Picture a shallow groove between helices, lined with grease and rimmed with charge. The target's L21, I25, Y40, I44, F50, A61, L64 and F65 offer oily surface, while E22, E26, D52, R56 and K68 bring charges to its edges. A binder must bury enough hydrophobic surface to hold on, yet answer the charges around it.

The target is a Fido domain-containing protein from an archaeon, and the sequence here may be just one domain of it. Many proteins of this family attach AMP to other proteins.

Target sequence: MRDPRIEYTGSGEYPIKKYELEKLIEYTPRRDSLEIAAYYLKNIILLQAFPDGNHRTALYAVELFLKKNGYSFNYTPEESYEFRKELYSRRLRQYKTYEERPVSVLKEDDNQVFSFCFEFVRSHAG

The binder is a 68-residue miniprotein that lays two helices against the groove, with helix 2 making most of the contacts.

Starting binder: MSRRIPVDDLTDAELERTIERLGEEVADLSDAAHRAFVRGDERRAARLRARRMRRFLRLFMARIRRNR

The two are predicted to dock like this:
């Protein structure tokens, strides 16, 4: 019983977003750690690979990445909540479509969504 | 609870196997959480989603290390 390679997958949402998550890592910009962290914060949230918990997952992923690169990442629950609210508003203004985010969106860094993520990272990284 | 070996301490071969395994675990946990949710078992769905998140975070860090 050593062939687990043929397995049924359910209708889980991860398989639908597997390509995009792989591209997220592949497209990591060759920039400083704070810019890279903002890239991850933005794109993990925008992909919505999971039915819930995407904001919390993105914040934890950024925390782990920054720690590996010599930064703490500190915010209060209130700051996290206000970040989520404002990012949602900017996302709606920037990306009018609700459901689809092509992989080209991963590389966009000249808009209000990326800029807001970068400001949050820069303000809370120490 | 089993001890976690840091991804930085894995050999390249171990890292590739770990990435494959974590990808499968995230998918399996997603399916299990969905089934629990459909049955109305909110506590089990929440536990499975938390586990999925921890596996995803480890997978995320493993892929970053591989990609450097």
């Amino acid at each position: 019983m050593r062939d687990p390679r043929i397995e049924y997958t359910g209708s889980g949402e991860y398989p639908i977003k597997k390509y995009e998550l792989e591209k997220l890592i592949e497209y990591t910009p060759r920039r400083d750690s704070l810019e890279i962290a903002a890239y991850y914060l933005k794109n993990i949230i925008l992909l919505q690979a999971f039915p819930d918990g995407n904001h919390r997952t993105a914040l934890y992923a950024v925390e782990l990445f920054l720690k590996k690169n010599g930064y703490s990442f500190n915010y209060t629950p209130e700051e996290s909540y206000e970040f989520r609210k404002e990012l949602y508003s900017r996302r709606l203004r920037q990306y009018k479509t609700y459901e689809e985010r092509p992989v080209s969106v991963l590389k966009e860094d000249d808009n209000q969504v990326f800029s807001f993520c970068f400001e949050f990272v820069r303000s809370h990284a120490g | 609870m089993s001890r976690r070996i840091p991804v930085d301490d894995l050999t390249d071969a171990e890292l590739e196997r770990t990435i494959e395994r974590l990808g499968e675990e995230v998918a399996d946990l997603s399916d299990a959480a969905h089934r629990a949710f459909v049955r109305g078992d909110e506590r089990r769905a929440a536990r499975l989603r938390a586990r999925r998140m921890r596996r995803f975070l480890r997978l995320f860090m493993a892929r970053i290390r591989r990609n450097r």

Nothing below was measured: the structures and the verdicts on binding all come from computer models. Each mutant is compared with the reference, meaning the best-scoring design up to that point.

## Mutant 1: E24A and N67R

E24, on the binder's helix 1, has no steady contact with the target. N67, near the end of helix 2, packs against the target's I25. With both swaps, the design is expected to be a stronger binder, and it becomes the reference. R67 now hydrogen-bonds to the backbone of T28 and packs on that residue, although it sits close to the like-charged R30. Arginine's longer, hydrogen-bonding side chain probably helps here, but E24A came along too.

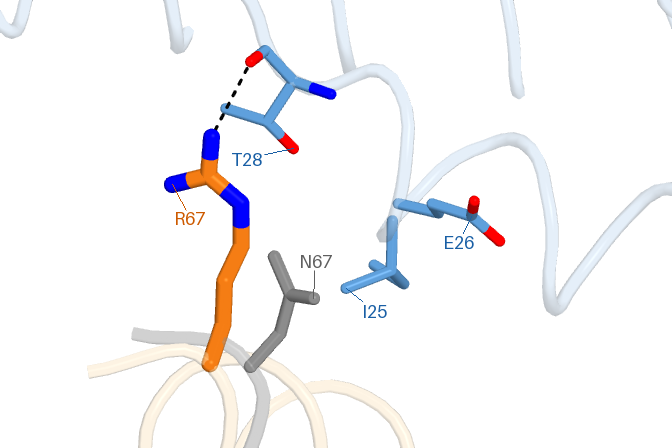
Close-up of N67R with the target's I25, E26 and T28; the old side chain is gray, the new one orange and the target's residues blue. Dashes in these pictures mark polar contacts in a single prediction; the text counts only contacts that most of the models share.

## Mutant 2: M61F and R67Y

M61, on helix 2, packs on the target's L64, F65 and K68. R67 holds the backbone of T28. This pair of swaps makes the design far less likely to bind, by the model, so the reference stays. The binder no longer has a reliable predicted placement, leaving no new contacts to interpret. Phenylalanine is bulkier and stiffer than methionine, which may suit this spot badly, but R67Y could equally be to blame.

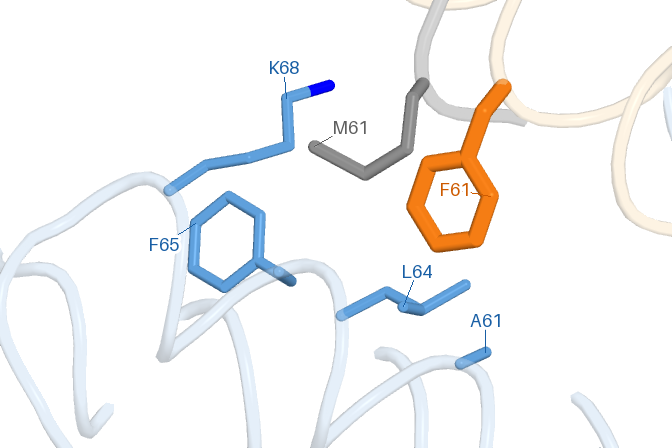
Close-up of M61F with the target's A61, L64, F65 and K68.

## Mutant 3: R49K and R63Y

R49, early in helix 2, touches nothing steadily. R63, further along, forms a salt bridge with the target's E22 and packs on I25. Predicted affinity increases with these two swaps, and both are carried forward. K49 now pairs with D52, while Y63 packs on L21, E22 and I25 and hydrogen-bonds to E22. Tyrosine probably works because it offers both an aromatic face and a polar group to a patch that is part grease, part acid.

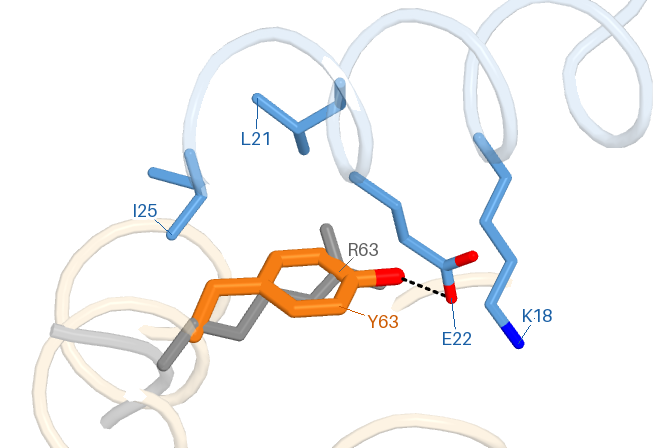
Close-up of R63Y with the target's K18, L21, E22 and I25.

## Mutant 4: F56L and R67E

F56, mid-helix 2, packs on the target's L21, F50 and T57. R67 now hydrogen-bonds to the backbone of both I25 and T28. The mutant scores far below the reference, which is kept. The binder shifts on the target: L56 lands against I16, F50 and P51, and E67 keeps its packing on I25 but loses the backbone hydrogen bonds. Leucine's smaller side chain probably fills the space less well than phenylalanine, though the two swaps can't be separated.

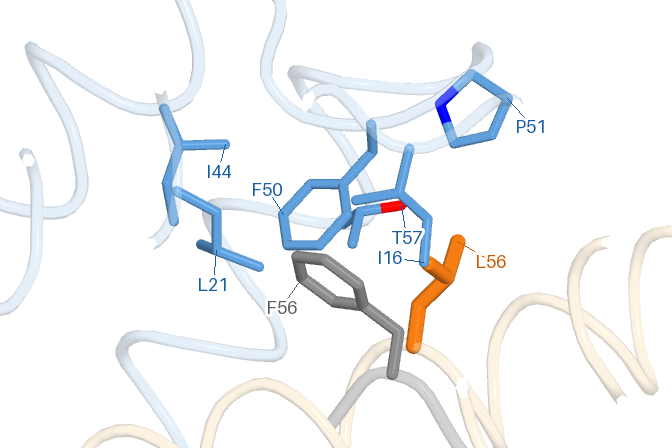
Close-up of F56L with the target's I16, L21, I44, F50, P51 and T57.

## Mutant 5: A24V and F60Y

A24 faces no steady partner. F60, on helix 2, is deeply engaged, packing on the target's I25, Y40, I44 and A61. With both changed, the modelled interaction gets much weaker and the reference is unchanged. No trustworthy placement comes out of the prediction. The tyrosine adds a polar hydroxyl where the surroundings are mostly oily, a likely cost, but A24V may contribute.

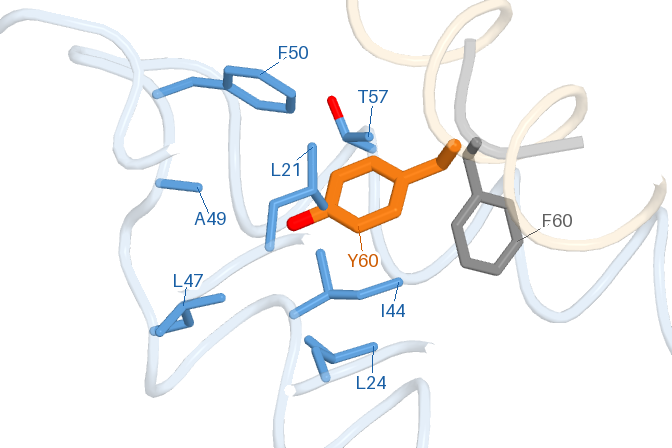
Close-up of F60Y with the target's L21, L24, I44, L47, A49, F50 and T57.

## Mutant 6: I19F and V26D

Both swaps fall on helix 1. I19 has no steady contact with the target, whereas V26 packs on F50. The result is expected to be a far weaker binder, and neither swap is kept. The model can't place this version with confidence. Setting a negative charge against F50 in place of an oily side chain is a plausible cause, with I19F as an untested accomplice.

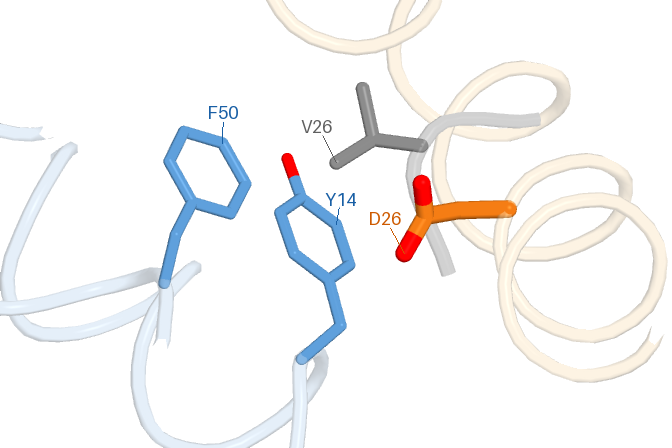
Close-up of V26D, laid onto the earlier design's pose, with the target's Y14 and F50.

## Mutant 7: G23Q, K49W and M61L

G23, on helix 1, is idle at the interface. K49 forms its salt bridge with the target's D52, and M61 packs on L64 and K68. Together, the three swaps lower the predicted affinity, and the reference stands. Q23 finds K18 and W49 packs on Y8, but L61 keeps only L64, and V26 loses F50. Tryptophan carries no charge to pair with D52, which may be part of the loss.

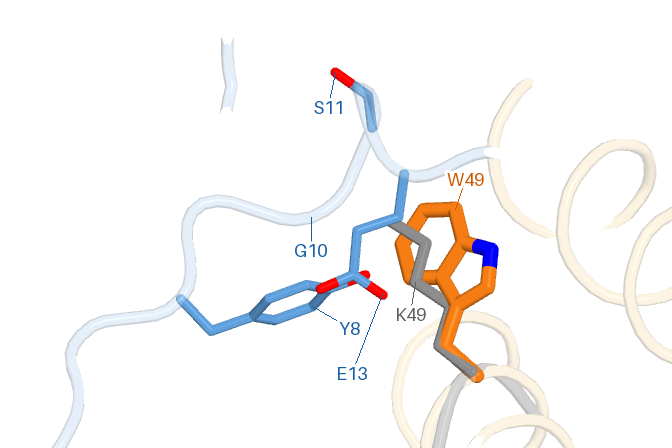
Close-up of K49W, with the old binder laid onto the new pose, and the target's Y8, G10, S11 and E13.

## Mutant 8: M53Y, L59M and M61F

All three positions are on helix 2. M53 packs on the target's R56, T57 and Y60; L59 on L21; M61 on L64 and K68. By the model, this mutant is much less likely to bind, so nothing is carried over. The binder shifts. Y53 sits against D52, G53 and R56, M59 moves to I16, and F61 meets A61, L64 and F65. F61 gains neighbours, so its own contacts don't explain the drop; bulkier side chains may be forcing the shift.

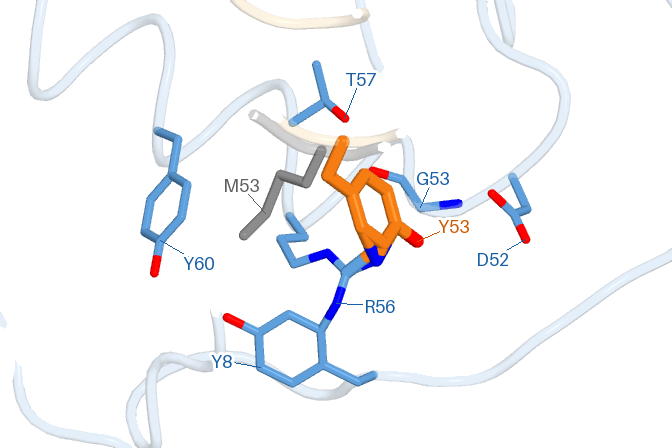
Close-up of M53Y with the target's Y8, D52, G53, R56, T57 and Y60.

## Mutant 9: R35E, R52L and I64Q

R35, on helix 1, lacks a steady partner. On helix 2, R52 packs on the target's F50 and pairs with D52, while I64 packs on Y40. Making all three swaps sends the score far below the reference, which remains in place. The predicted complex is too uncertain to read. Leucine can't form R52's salt bridge, and glutamine is more polar than isoleucine, so either could hurt.

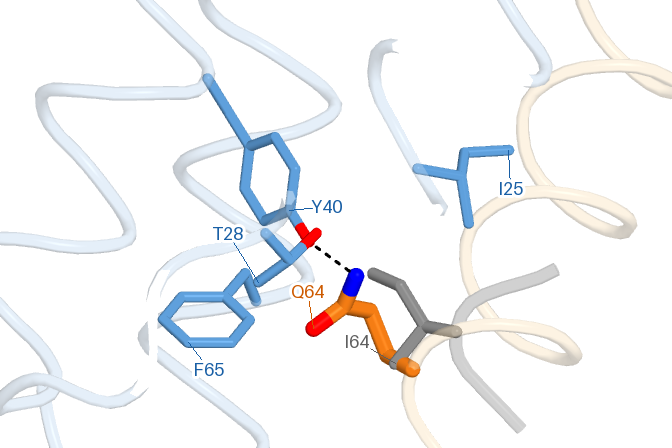
Close-up of I64Q with the target's I25, T28, Y40 and F65.

## Mutant 10: F37W, F56L and F60K

F37, on helix 1, makes no steady contact. F56 packs on the target's L21, F50 and T57, and F60 on I25, Y40, I44 and A61. Predicted affinity decreases sharply, and the reference holds. Once more, the model settles on no dependable placement. A lysine at position 60 would bring a charge into oily surroundings, probably a poor trade, although F56L also trims a core contact.

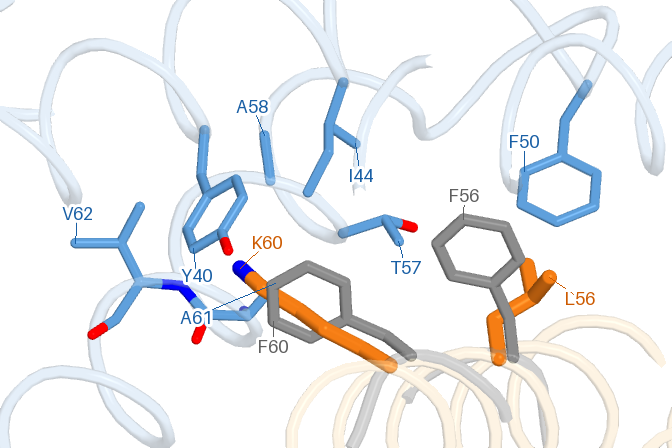
Close-up of F60K and F56L, laid onto the earlier design's pose, with the target's Y40, I44, F50, T57, A58, A61 and V62.

## Mutant 11: G23F and K49F

G23 again starts without a target contact, and K49 with its salt bridge to D52. The double mutant is expected to be a weaker binder, and the reference doesn't change. F23 does reach I16, K17 and K18, and F49 packs on D52. The extra packing evidently isn't enough; losing the charge pair at D52 is a reasonable suspect.

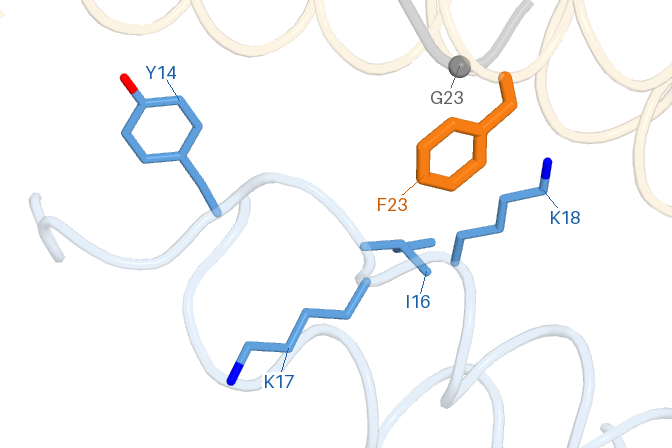
Close-up of G23F with the target's Y14, I16, K17 and K18.

## Mutant 12: H34E, E42L and L57G

H34, on helix 1, and E42, at the start of helix 2, have no steady contacts. L57, mid-helix 2, packs on the target's Y60, A61 and L64. This triple mutant scores above the reference and replaces it, with all three swaps carried forward. E34 only grazes P51, L42 stays clear of the target, and G57 is left with faint contact to Y60 and L64. Elsewhere, the binder shifts: R52 adds a hydrogen bond to the backbone of D52, R54 packs on Y60, and M61 regains F65. The smaller residue at 57 may allow that closer fit, but the contacts don't settle which swap matters.

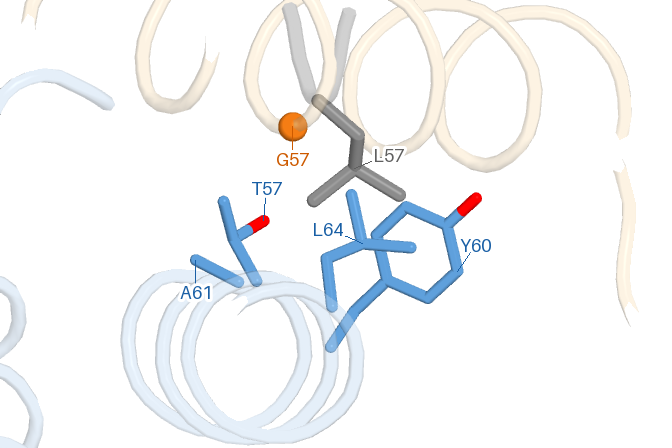
Close-up of L57G with the target's T57, Y60, A61 and L64.

## Mutant 13: D28F, A32Y and L59V

D28, on helix 1, lightly brushes the target's I6 and Y8. A32, one turn on, has no steady contact, and L59, on helix 2, packs on L21. With these swaps, the modelled interaction becomes far weaker, and the reference survives. There is no reliable placement to examine. Two large aromatics on helix 1 may crowd the target, while valine offers less bulk than leucine; the model doesn't separate these effects.

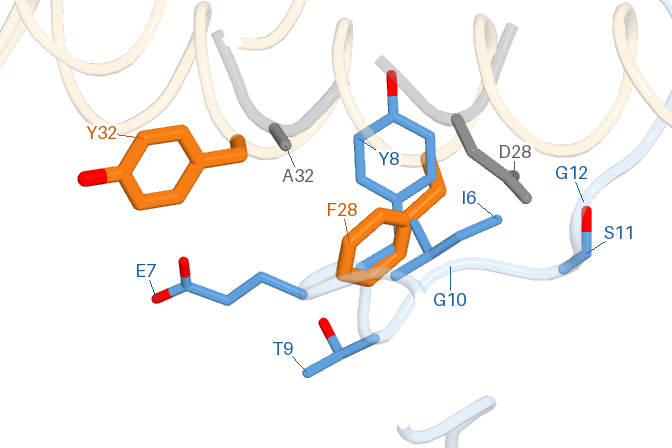
Close-up of D28F and A32Y, laid onto the earlier design's pose, with the target's I6, E7, Y8, T9, G10, S11 and G12.

## Mutant 14: R3K, F56Q and F60Y

R3, in the opening loop, touches nothing steadily. F56 now packs on the target's L21, I44, F50 and T57, and F60 on I25, Y40, I44 and A61. The mutant is less likely to bind, by the model, and the reference is retained. Q56 gains hydrogen bonds to Y14, T57 and the backbone of D52, while Y60 moves against L21, I44, F50 and T57. But the binder shifts, and the salt bridges from D8 to K68 and from K49 to D52 disappear. New polar contacts probably don't repay the lost packing and charge pairs.

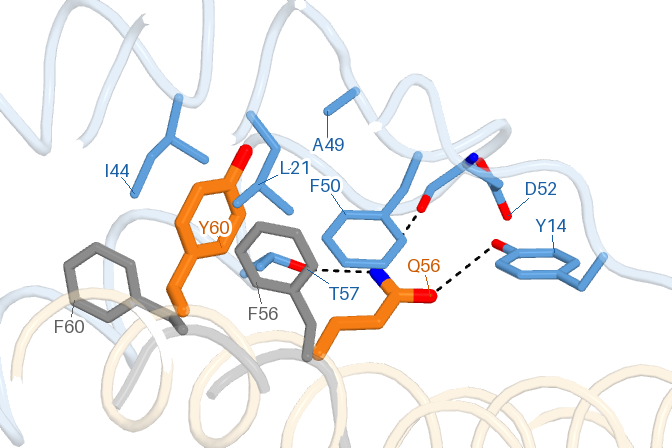
Close-up of F60Y and F56Q with the target's Y14, L21, I44, A49, F50, D52 and T57.

## Mutant 15: D28K and A32G

D28 still just brushes I6 and Y8, and A32 has no steady partner. Predicted affinity is essentially level with the reference, which is kept. Neither K28 nor G32 makes a steady contact. E34 now packs on P51 but comes close to D52, another negative charge. Positions that do so little at the interface can probably change cheaply.

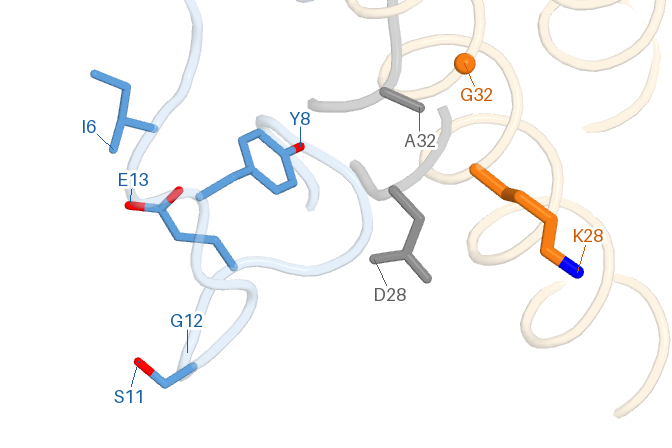
Close-up of D28K and A32G with the target's I6, Y8, S11, G12 and E13.

## Mutant 16: M53I and Y63L

M53 packs on the target's R56, T57 and Y60. Y63 packs on L21, E22 and I25 and hydrogen-bonds to E22. The model sees almost no difference in binding, so the reference stays put. I53 keeps all three of its neighbours; L63 holds L21 and I25 but gives up the hydrogen bond. Similar oily packing probably keeps the design level.

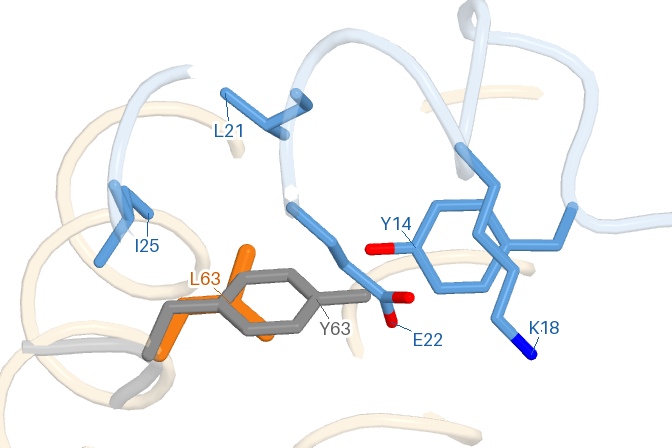
Close-up of Y63L with the target's Y14, K18, L21, E22 and I25.

## Mutant 17: R52L and R68I

R52 packs on the target's F50, pairs with D52 and hydrogen-bonds to its backbone. R68, at the chain's end, sits near the like-charged K68. This mutant is expected to bind more weakly, and the reference remains. L52 still packs on F50 but loses both polar links to D52. That loss is the likelier cause, since R68I removes a mild repulsion.

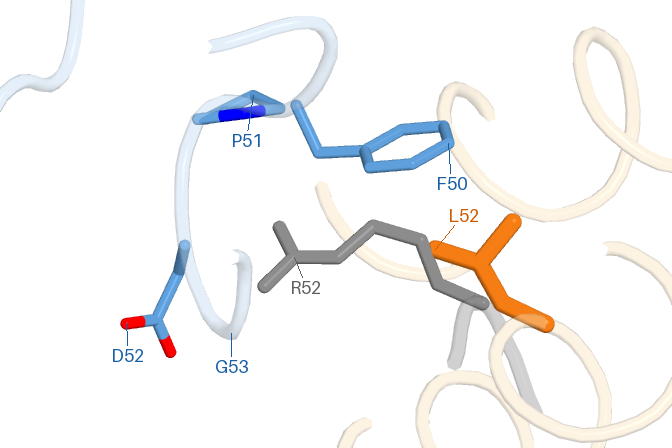
Close-up of R52L with the target's F50, P51, D52 and G53.

## Mutant 18: K49I and F60Y

K49 forms the salt bridge with D52, and F60 packs on I25, Y40, I44 and A61. The pair of swaps scores far below the reference, which is unchanged. The predicted placement can't be trusted. Isoleucine has no charge to offer D52, and tyrosine brings a hydroxyl among oily neighbours; both may count.

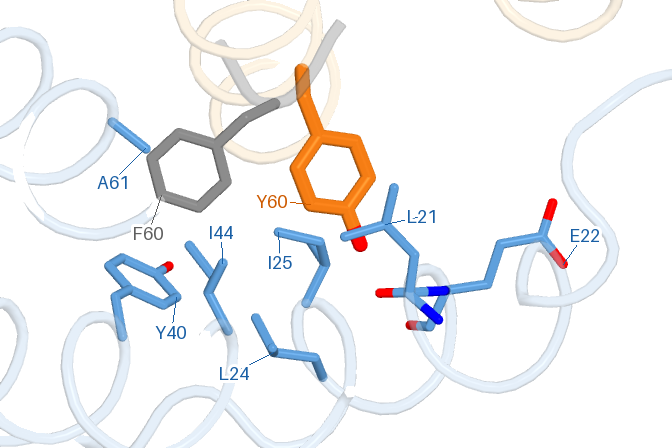
Close-up of F60Y, laid onto the earlier design's pose, with the target's L21, E22, L24, I25, Y40, I44 and A61.

## The design that remains

The overall best is mutant 12, carrying E24A, H34E, E42L, R49K, L57G, R63Y and N67R. It is predicted to bind far more strongly than the starting binder.

Final binder: MSRRIPVDDLTDAELERTIERLGAEVADLSDAAERAFVRGDLRRAARLKARRMRRFGRLFMAYIRRRR

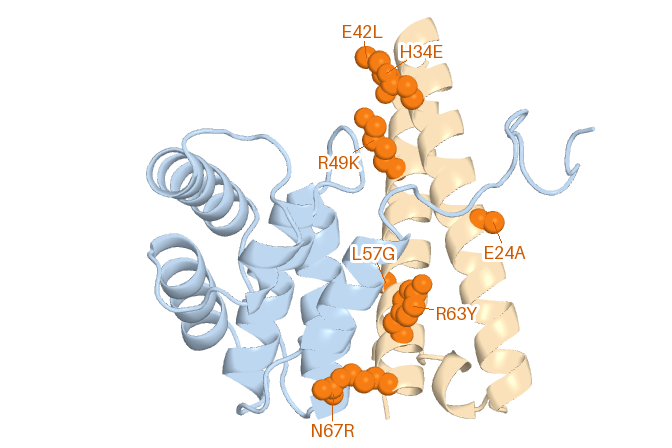
The whole final complex, with the target pale blue, the binder pale orange and the side chains that differ from the start shown as orange spheres.

## What this target wants from a binder

The predictions favor an oily stripe along helix 2. F56 and F60 are its center, facing L21, I25, Y40, I44, F50, T57 and A61. Every mutant that replaced either one scored lower, whether with leucine, glutamine, tyrosine or lysine, though always alongside other swaps. M61 and L59 also look best left alone, with the same caveat. Position 53 appears to accept methionine or isoleucine, while tyrosine appeared only in a much weaker combination. On helix 1, V26 gives F50 an oily partner.

Around that stripe, charges should be matched. The predictions favor positive side chains at 49 and 52 to meet D52, and D8 to meet K68. At 63, tyrosine suits the mix of grease and acid around E22, but leucine looks about as good in the one mutant that has it. At 67, arginine's reach to the target's backbone looks useful; tyrosine and glutamate appeared only in much weaker designs.

What to avoid, then, is polarity or charge in the oily center, and oily replacements where D52 needs a positive partner. Added bulk isn't automatically helpful either: several larger side chains found new neighbours in designs that still scored lower. Glycine at 57 is a reminder that fewer direct contacts can accompany a better prediction, even when the reason stays unclear.